The target was an EFTu-like domain-containing protein from Actinoallomurus, or possibly one domain of it: MSTHDFHFVVERVFGIAGRGTVAVGTLVSGQVTSGDTVCLHTDAGIVRVDDVWVELTGAGTDRLALLFRGLTKEDLLPGTIVRSCRD

The starting design was a 90-residue minibinder: SNKDYVISFDENGNAHYFQGEPGPVLIIDPKEKKLRAKKDGEEEEVEGVDIEELKKLAIKSIKELLKNDKKLSRKQRRKLRRLIRVLKRL

Folding the sequences together gives this model.
């Protein structure tokens, strides 16, 4: 599944011991599917993250929750932009 | 009310329920029929958590999700309904 034009803004971040870090925020455009690779746009640069999973979150057509298995809360800050990766 | 909740199922089939702000995570074990509360990111249970209030919020959130989310699979719906049954019994 192509993730071109995916754009998500992290607003809140939660840790789950033994599982990873969940980011909840606004889906600005595009779509993402569990198992996809995405790119985090951070102050230190672009970070490629594989195997992102879509979690269940509250009612809201523009809300999205993503689980990042390999990251801690310290790796994800509110305001982080998550996008499709360039091929 | 806080609409930014998350429900995450782990590999053991336990559900992790988060309320919007950083705070206690309710862990629902449907097999053992147990509820636990942990601080987010921690392994140890926390003291002083109002588990009954978290339980009520989780039930409300799951019911809202079942009512409003058109993209839930049949498998996801079954898991969520089971969680409600367990929560109501505990």

The site comprised the target's strand and loop from Arg12 to Arg19 and its stretch from Trp53 to Ala59, with Val24, Arg63 and Ala65 nearby. The binder's first strand made backbone hydrogen bonds to target Leu56, Thr57 and Gly58, while its second lay against target Phe14 and Ile16. Binder Asp4 formed salt bridges with target Arg12 and Arg63.

All structures and outcomes here came from computational prediction, and none from experiment. Each mutant was built on, and compared with, the incumbent, the best design up to that point. Residues belong to the binder unless marked as the target's.

Y5R+L80I gave a large predicted loss. Tyr5, in the first strand, had rested on target Thr57 and Gly58, and Leu80, in the second helix, on target Leu56. The mutant could not be placed reliably, so neither replacement had contacts to interpret. A flexible, charged arginine may have been a poor substitute for a flat ring.

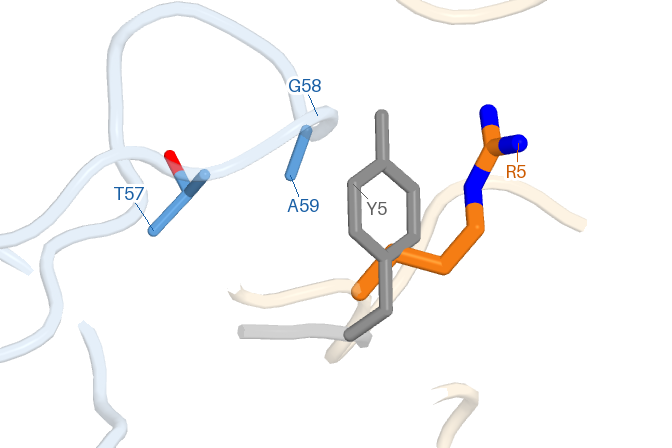
Y5R beside target Thr57, Gly58 and Ala59, with the old side chain gray, the new one orange and target residues blue. Dashes in these pictures mark polar contacts in a single prediction; only those that persist from model to model count as bonds in the text.

Y5Q+E43F was expected to be a much weaker binder. It exchanged the same ring for a polar amide and put a bulky aromatic group in the loop where Glu43 had met target Ala17. Again no dependable binding mode emerged, and either swap could have been responsible.

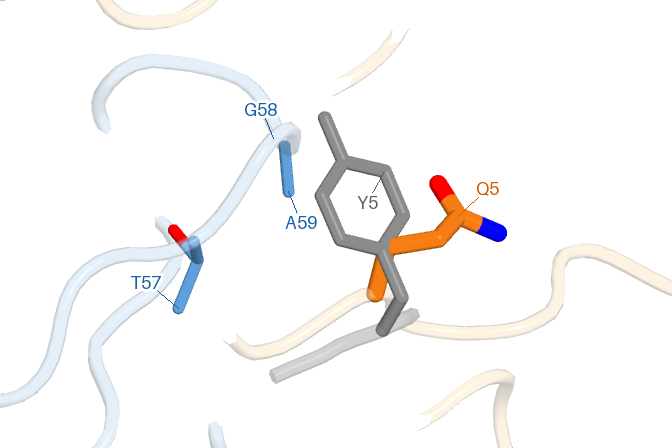
Y5Q with target Thr57, Gly58 and Ala59.

With I7V+E21K+E43R, predicted binding fell sharply and the binder's position became uncertain. Ile7 had shared a backbone hydrogen bond with target Leu56, which valine could in principle also make. The other swaps reversed loop charges near target Arg12 and Ala17, and an arginine-rich site may have disfavored the added positive charge.

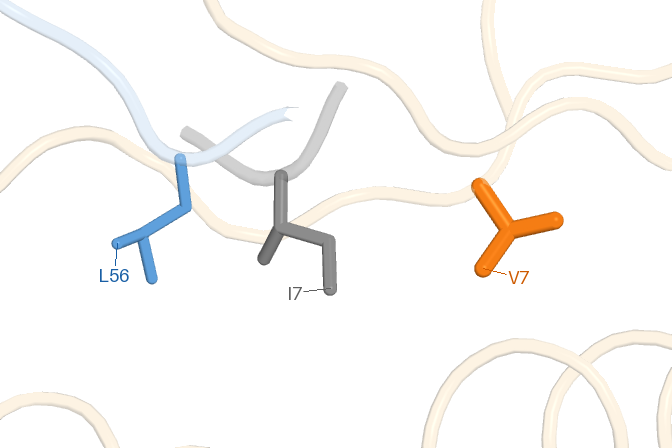
I7V near target Leu56, with the mutant overlaid on the earlier design's pose.

Y5M+S8A also produced a large predicted loss, without a well-defined complex. Methionine kept position 5 hydrophobic but lacked a ring, while alanine removed the hydroxyl of Ser8, which had hydrogen-bonded to target Arg19 and Glu55. The first strand had thus been altered at separate points of attachment, and their effects could not be untangled.

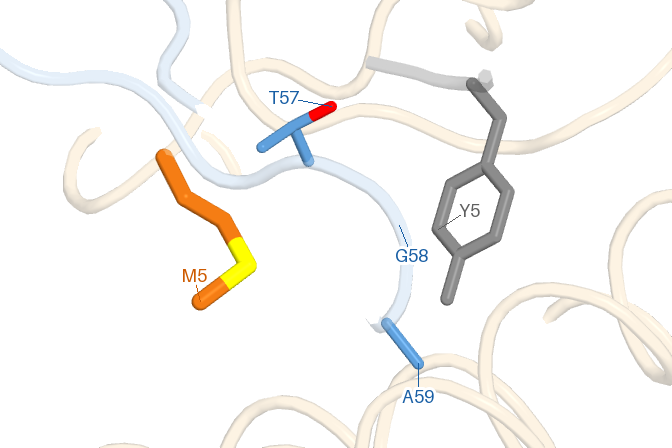
Y5M by target Thr57, Gly58 and Ala59, superimposed on the earlier design's pose.

Y5F+D40L was expected to be a stronger binder and became the incumbent. Phe5 stayed against target Thr57 and Gly58, keeping the backbone hydrogen bond to the former though not to the latter. In a loop, Leu40 traded the aspartate's salt bridge with target Lys73 for packing against target Phe14 and Ile16. Glu21 took over that salt bridge and also reached target Phe14, while Val6 lost touch with target Ala65. Covering the hydrophobic patch plausibly helped, although neither swap was tested alone.

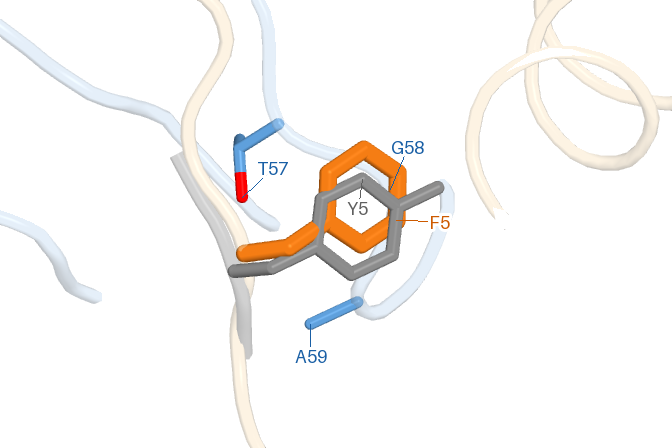
Y5F next to target Thr57, Gly58 and Ala59.

D4A+L40I brought a large predicted loss. Asp4, just before the first strand, had paired with target Arg12 and Arg63 and touched target Val24, whereas alanine only grazed target Ala59. Ile40 retained the leucine's partners, but the binder shifted on the target. Removal of the charged anchor was the likelier cause.

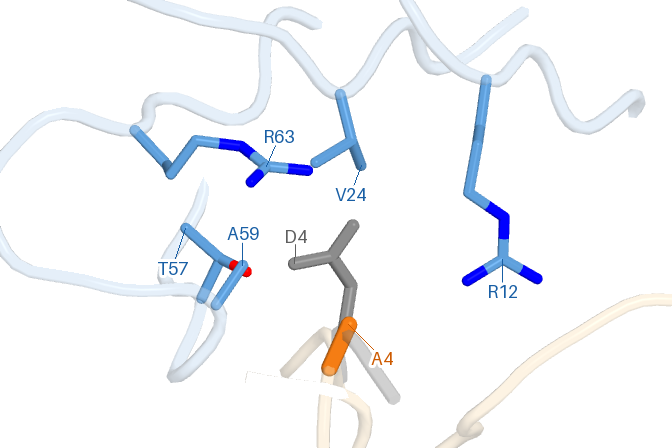
D4A among target Arg12, Val24, Thr57, Ala59 and Arg63.

I7L+D69G left predicted binding essentially unchanged and was not retained. Like isoleucine, Leu7 both lay against target Leu56 and bonded to its backbone, suggesting that either aliphatic shape could serve. Loop position 69 had no persistent contact before or after, and a new contact between Lys70 and target Thr61 brought no evident benefit.

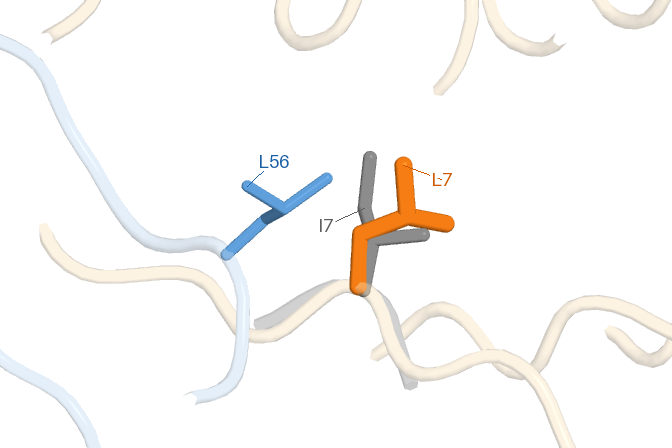
I7L alongside target Leu56.

F9Y+L40Y was expected to be a weaker binder. Phe9 had only brushed the target, whereas Tyr9 made a backbone hydrogen bond to target Arg19. Tyr40 still covered target Phe14 and Ile16, and added packing on target Gly15 and hydrogen bonds to the backbone there. These richer contacts did not explain the loss.

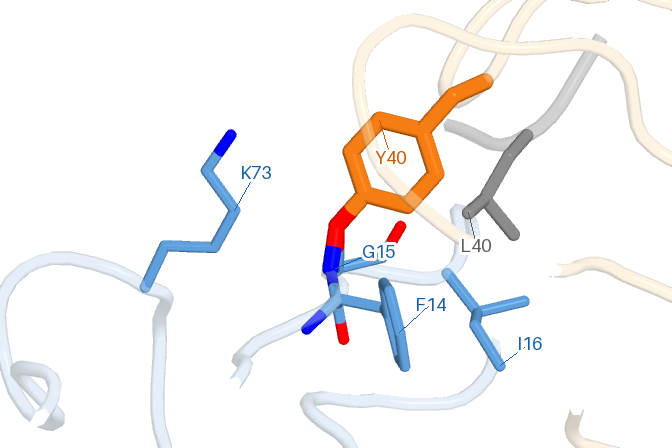
L40Y with target Phe14, Gly15, Ile16 and Lys73.

For I7V+D10E+F18D, the predicted loss was large. Val7 kept its backbone bond to target Leu56 but no longer packed against it, and Glu10 lost the aspartate's slight contact with target Arg19. Phe18, in the second strand, had covered target Phe14 and Ile16, which Asp18 scarcely reached. Glu21 and Glu43 also lost packing, although Val6 and Leu40 gained some. A carboxylate facing a hydrophobic patch was probably costly, and the shorter Val7 may have contributed.

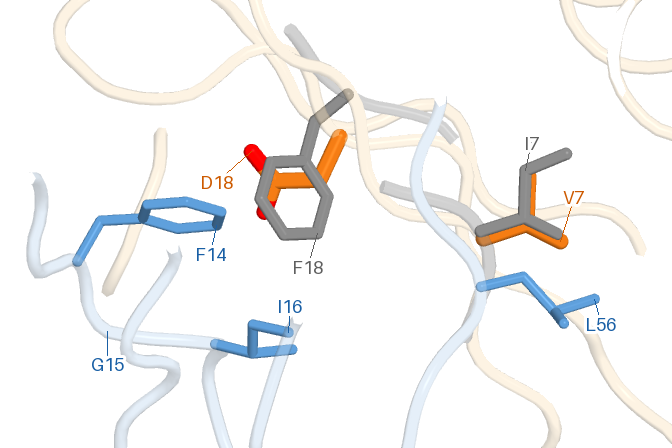
F18D and I7V with target Phe14, Gly15, Ile16 and Leu56.

D4E+E42S yielded a predicted gain, and both swaps were carried forward in the new incumbent. Glu4 preserved the salt bridges to target Arg12 and Arg63 and the contact with target Val24. Ser42, like the glutamate before it, only skirted target Ala17, while Ser8 gained packing against target Glu55. The longer acid at position 4 may have reached the arginines more comfortably, but the nearly unchanged contacts left this uncertain.

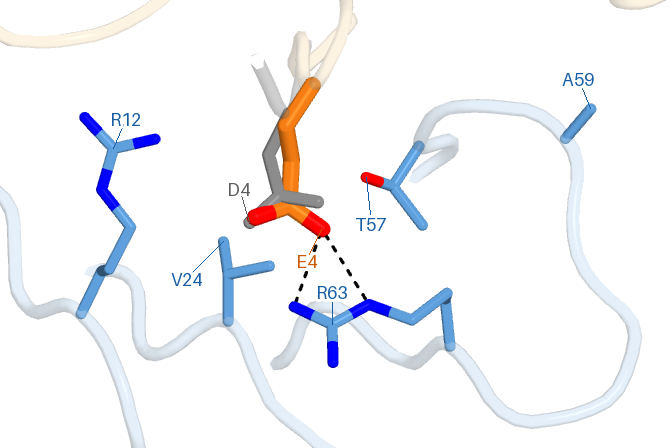
D4E amid target Arg12, Val24, Thr57, Ala59 and Arg63.

H16A+S61N registered a predicted loss. Ala16, in the second strand, still met target Arg19 as histidine had, and position 61, in the first helix, remained without a lasting contact. The differences appeared along the first strand, where Phe5, Val6 and Ser8 lost packing against target Thr57, Val22 and Glu55, respectively. This suggested looser seating, attributable to neither swap in particular.

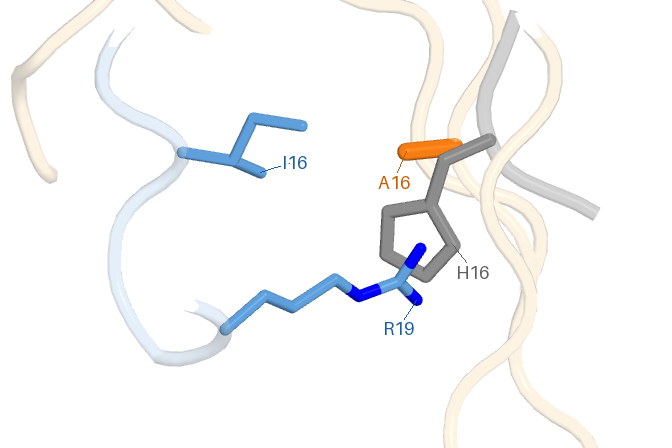
H16A beside target Ile16 and Arg19.

F18I+E43D made no appreciable difference to predicted binding, and the incumbent stood. Ile18 held the phenylalanine's contacts with target Phe14 and Ile16 but not with target Val22, and Val6 likewise left target Val22 for target Phe14. The shorter Asp43 largely withdrew from target Ala17. Position 18 apparently did not need a ring, provided it remained hydrophobic.

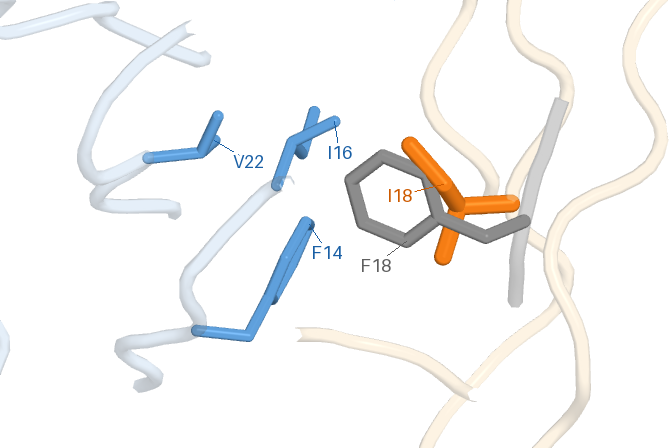
F18I facing target Phe14, Ile16 and Val22.

H16A+F18V+E64F was expected to be a stronger binder, and it replaced the incumbent. Ala16 now touched target Ile16 as well as target Arg19, while Val18 kept only target Phe14, which Val6 also reached on leaving target Val22. Ser8 and Asn14 gained backbone hydrogen bonds to target Arg19. In the first helix, Phe64 settled on target Gly58, where the glutamate had merely grazed target Ala59.

The smaller side chains may have let the second strand sit closer, and a glycine offers a ring an unobstructed stretch of backbone. Since H16A had also appeared in a predicted loss, however, the gain could be assigned only to the combination.

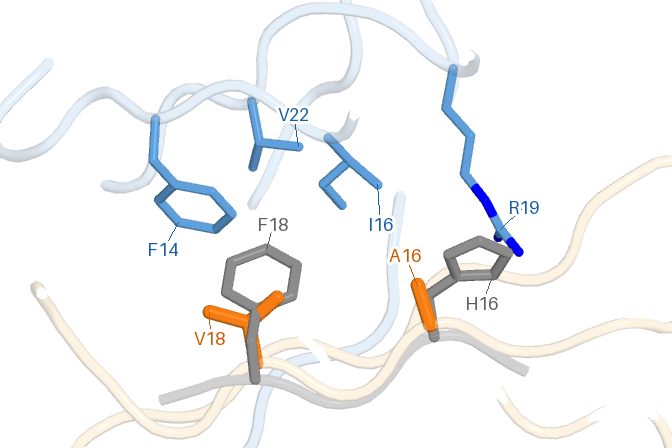
F18V and H16A with target Phe14, Ile16, Arg19 and Val22.

G20L+R36K led to a large predicted loss. Gly20, in the loop after the second strand, had lain just within reach of target Arg12. Leu20 packed against target Phe14 and Val24, but Glu4 lost its salt bridge to target Arg12 and Ala16 its contact with target Arg19. As position 36 had no regular contact in either form, crowding by the leucine seemed the more plausible explanation.

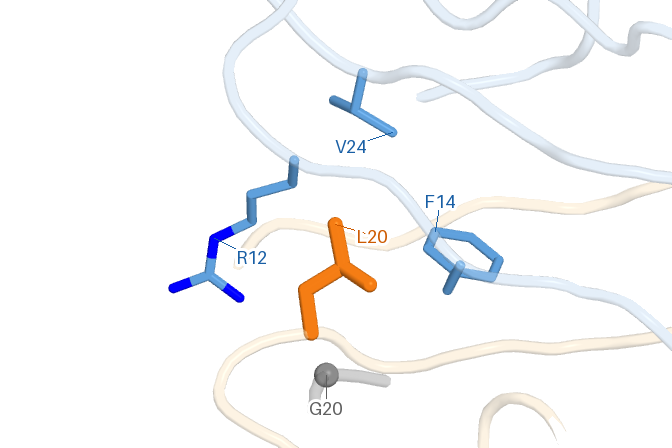
G20L near target Arg12, Phe14 and Val24.

I7Q+E21T was expected to be a far weaker binder and could not be positioned with any certainty. Ile7 had been backbone-bonded to target Leu56, whereas Glu21 had by then only marginal contact with target Arg12 to Phe14. A polar amide beside the target's leucine may have unsettled the strand pairing, though a role for Thr21 could not be excluded.

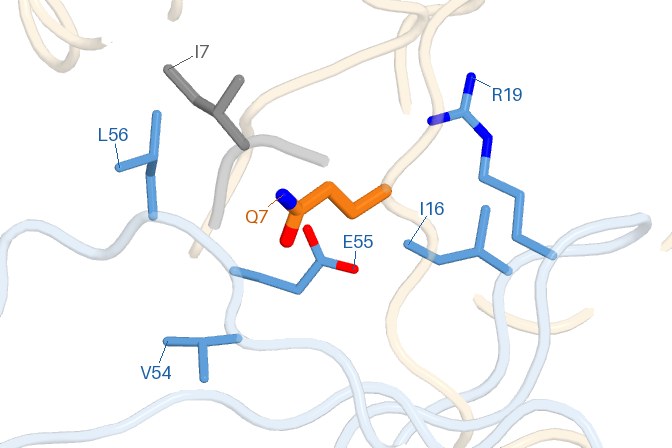
I7Q mapped onto the earlier design's pose, with target Ile16, Arg19, Val54, Glu55 and Leu56.

Predicted binding dropped steeply with Y17V+G20L+Q76D. Position 17 made no sustained contact, and position 76 stayed at the fringe of target Leu56. Leu20 again lodged against target Phe14 and Val24, now with a backbone hydrogen bond to target Arg12. Although Val6 gained target Glu55, Glu4 parted from target Arg12 and Val24, and Ala16 from target Arg19, echoing the earlier Leu20 mutant.

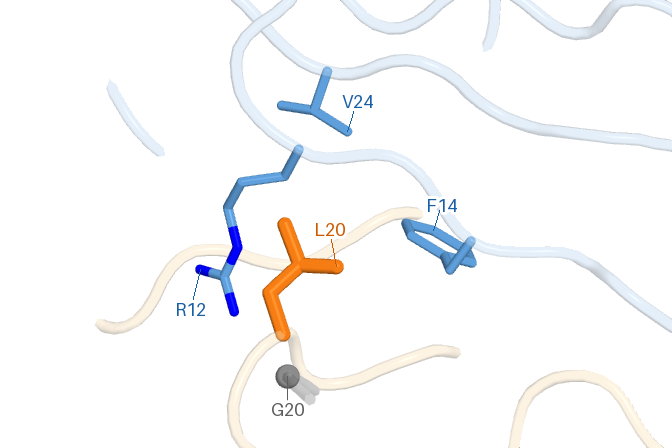
G20L with target Arg12, Phe14 and Val24.

F5Y+E43D resulted in a predicted loss. The restored tyrosine kept its backbone bond to target Thr57 but packed only on target Gly58, which Phe64 no longer touched. Asp43 again retreated from target Ala17, and a new salt bridge from Glu11 to target Arg69 did not compensate. Because E43D had earlier been part of a neutral mutant, suspicion fell on the tyrosine hydroxyl, which may have interfered with the placement of Phe64.

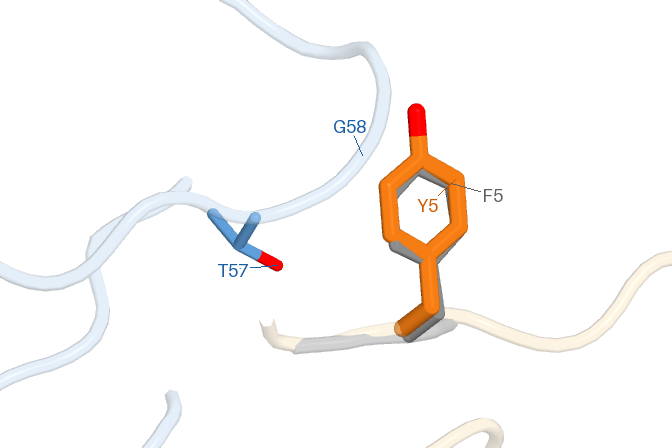
F5Y against target Thr57 and Gly58.

G20L+I51L was expected to be a much weaker binder. Position 51, in the first helix, had no stable contact with either side chain, while Leu20 once more occupied target Phe14 and Val24. Val6 gained target Glu55 as Ser8 lost its packing there, Ala16 left target Ile16, and the salt bridge from Glu4 to target Arg12 broke again. Its disappearance in every Leu20 mutant, whatever the accompanying swaps, strongly implicated the leucine.

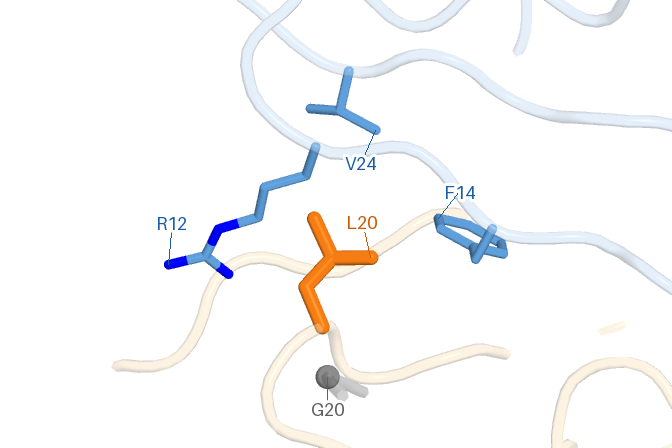
G20L set against target Arg12, Phe14 and Val24.

The best design overall therefore carried D4E+Y5F+H16A+F18V+D40L+E42S+E64F. It had a confidently modelled interface and was expected to be a far stronger binder than the starting design.

Its sequence was: SNKEFVISFDENGNAAYVQGEPGPVLIIDPKEKKLRAKKLGSEEEVEGVDIEELKKLAIKSIKFLLKNDKKLSRKQRRKLRRLIRVLKRL

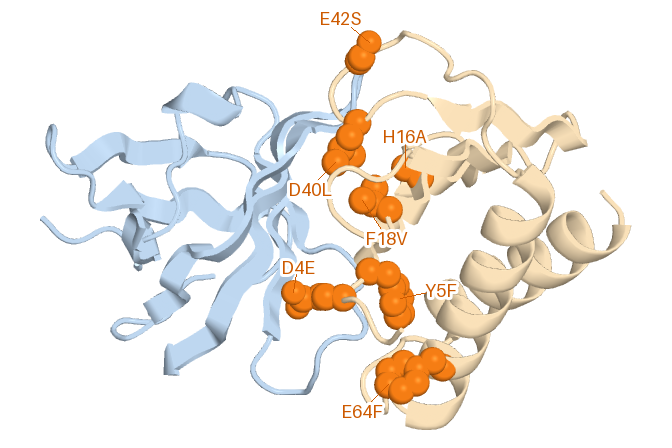
The whole final complex, with the target pale blue, the binder pale orange and side chains that differ from the start as orange spheres.

For this target, the predictions favored a first strand held along target Leu56 to Gly58, with an aromatic residue, preferably phenylalanine, at position 5 and isoleucine or leucine at position 7. Phe64 accompanied it on target Gly58, with Leu65 and Leu80 on target Leu56. They also favored an acid at position 4 for target Arg12 and Arg63, glutamate in the best design, whose Ser8 and Asp10 supplied polar partners for target Arg19. The patch at target Phe14 and Ile16 suited modest hydrophobic side chains, as in the combination of Ala16, Val18 and Leu40, with Gly41 bonded to the backbone of target Gly15.

The clearest thing to avoid was leucine in place of Gly20, whose added packing consistently came at the expense of the salt bridge to target Arg12. With less certainty, since swaps always came in groups, the predictions also disfavored a non-aromatic residue at position 5, valine or glutamine at 7, loss of the acid at 4, and aspartate at 18.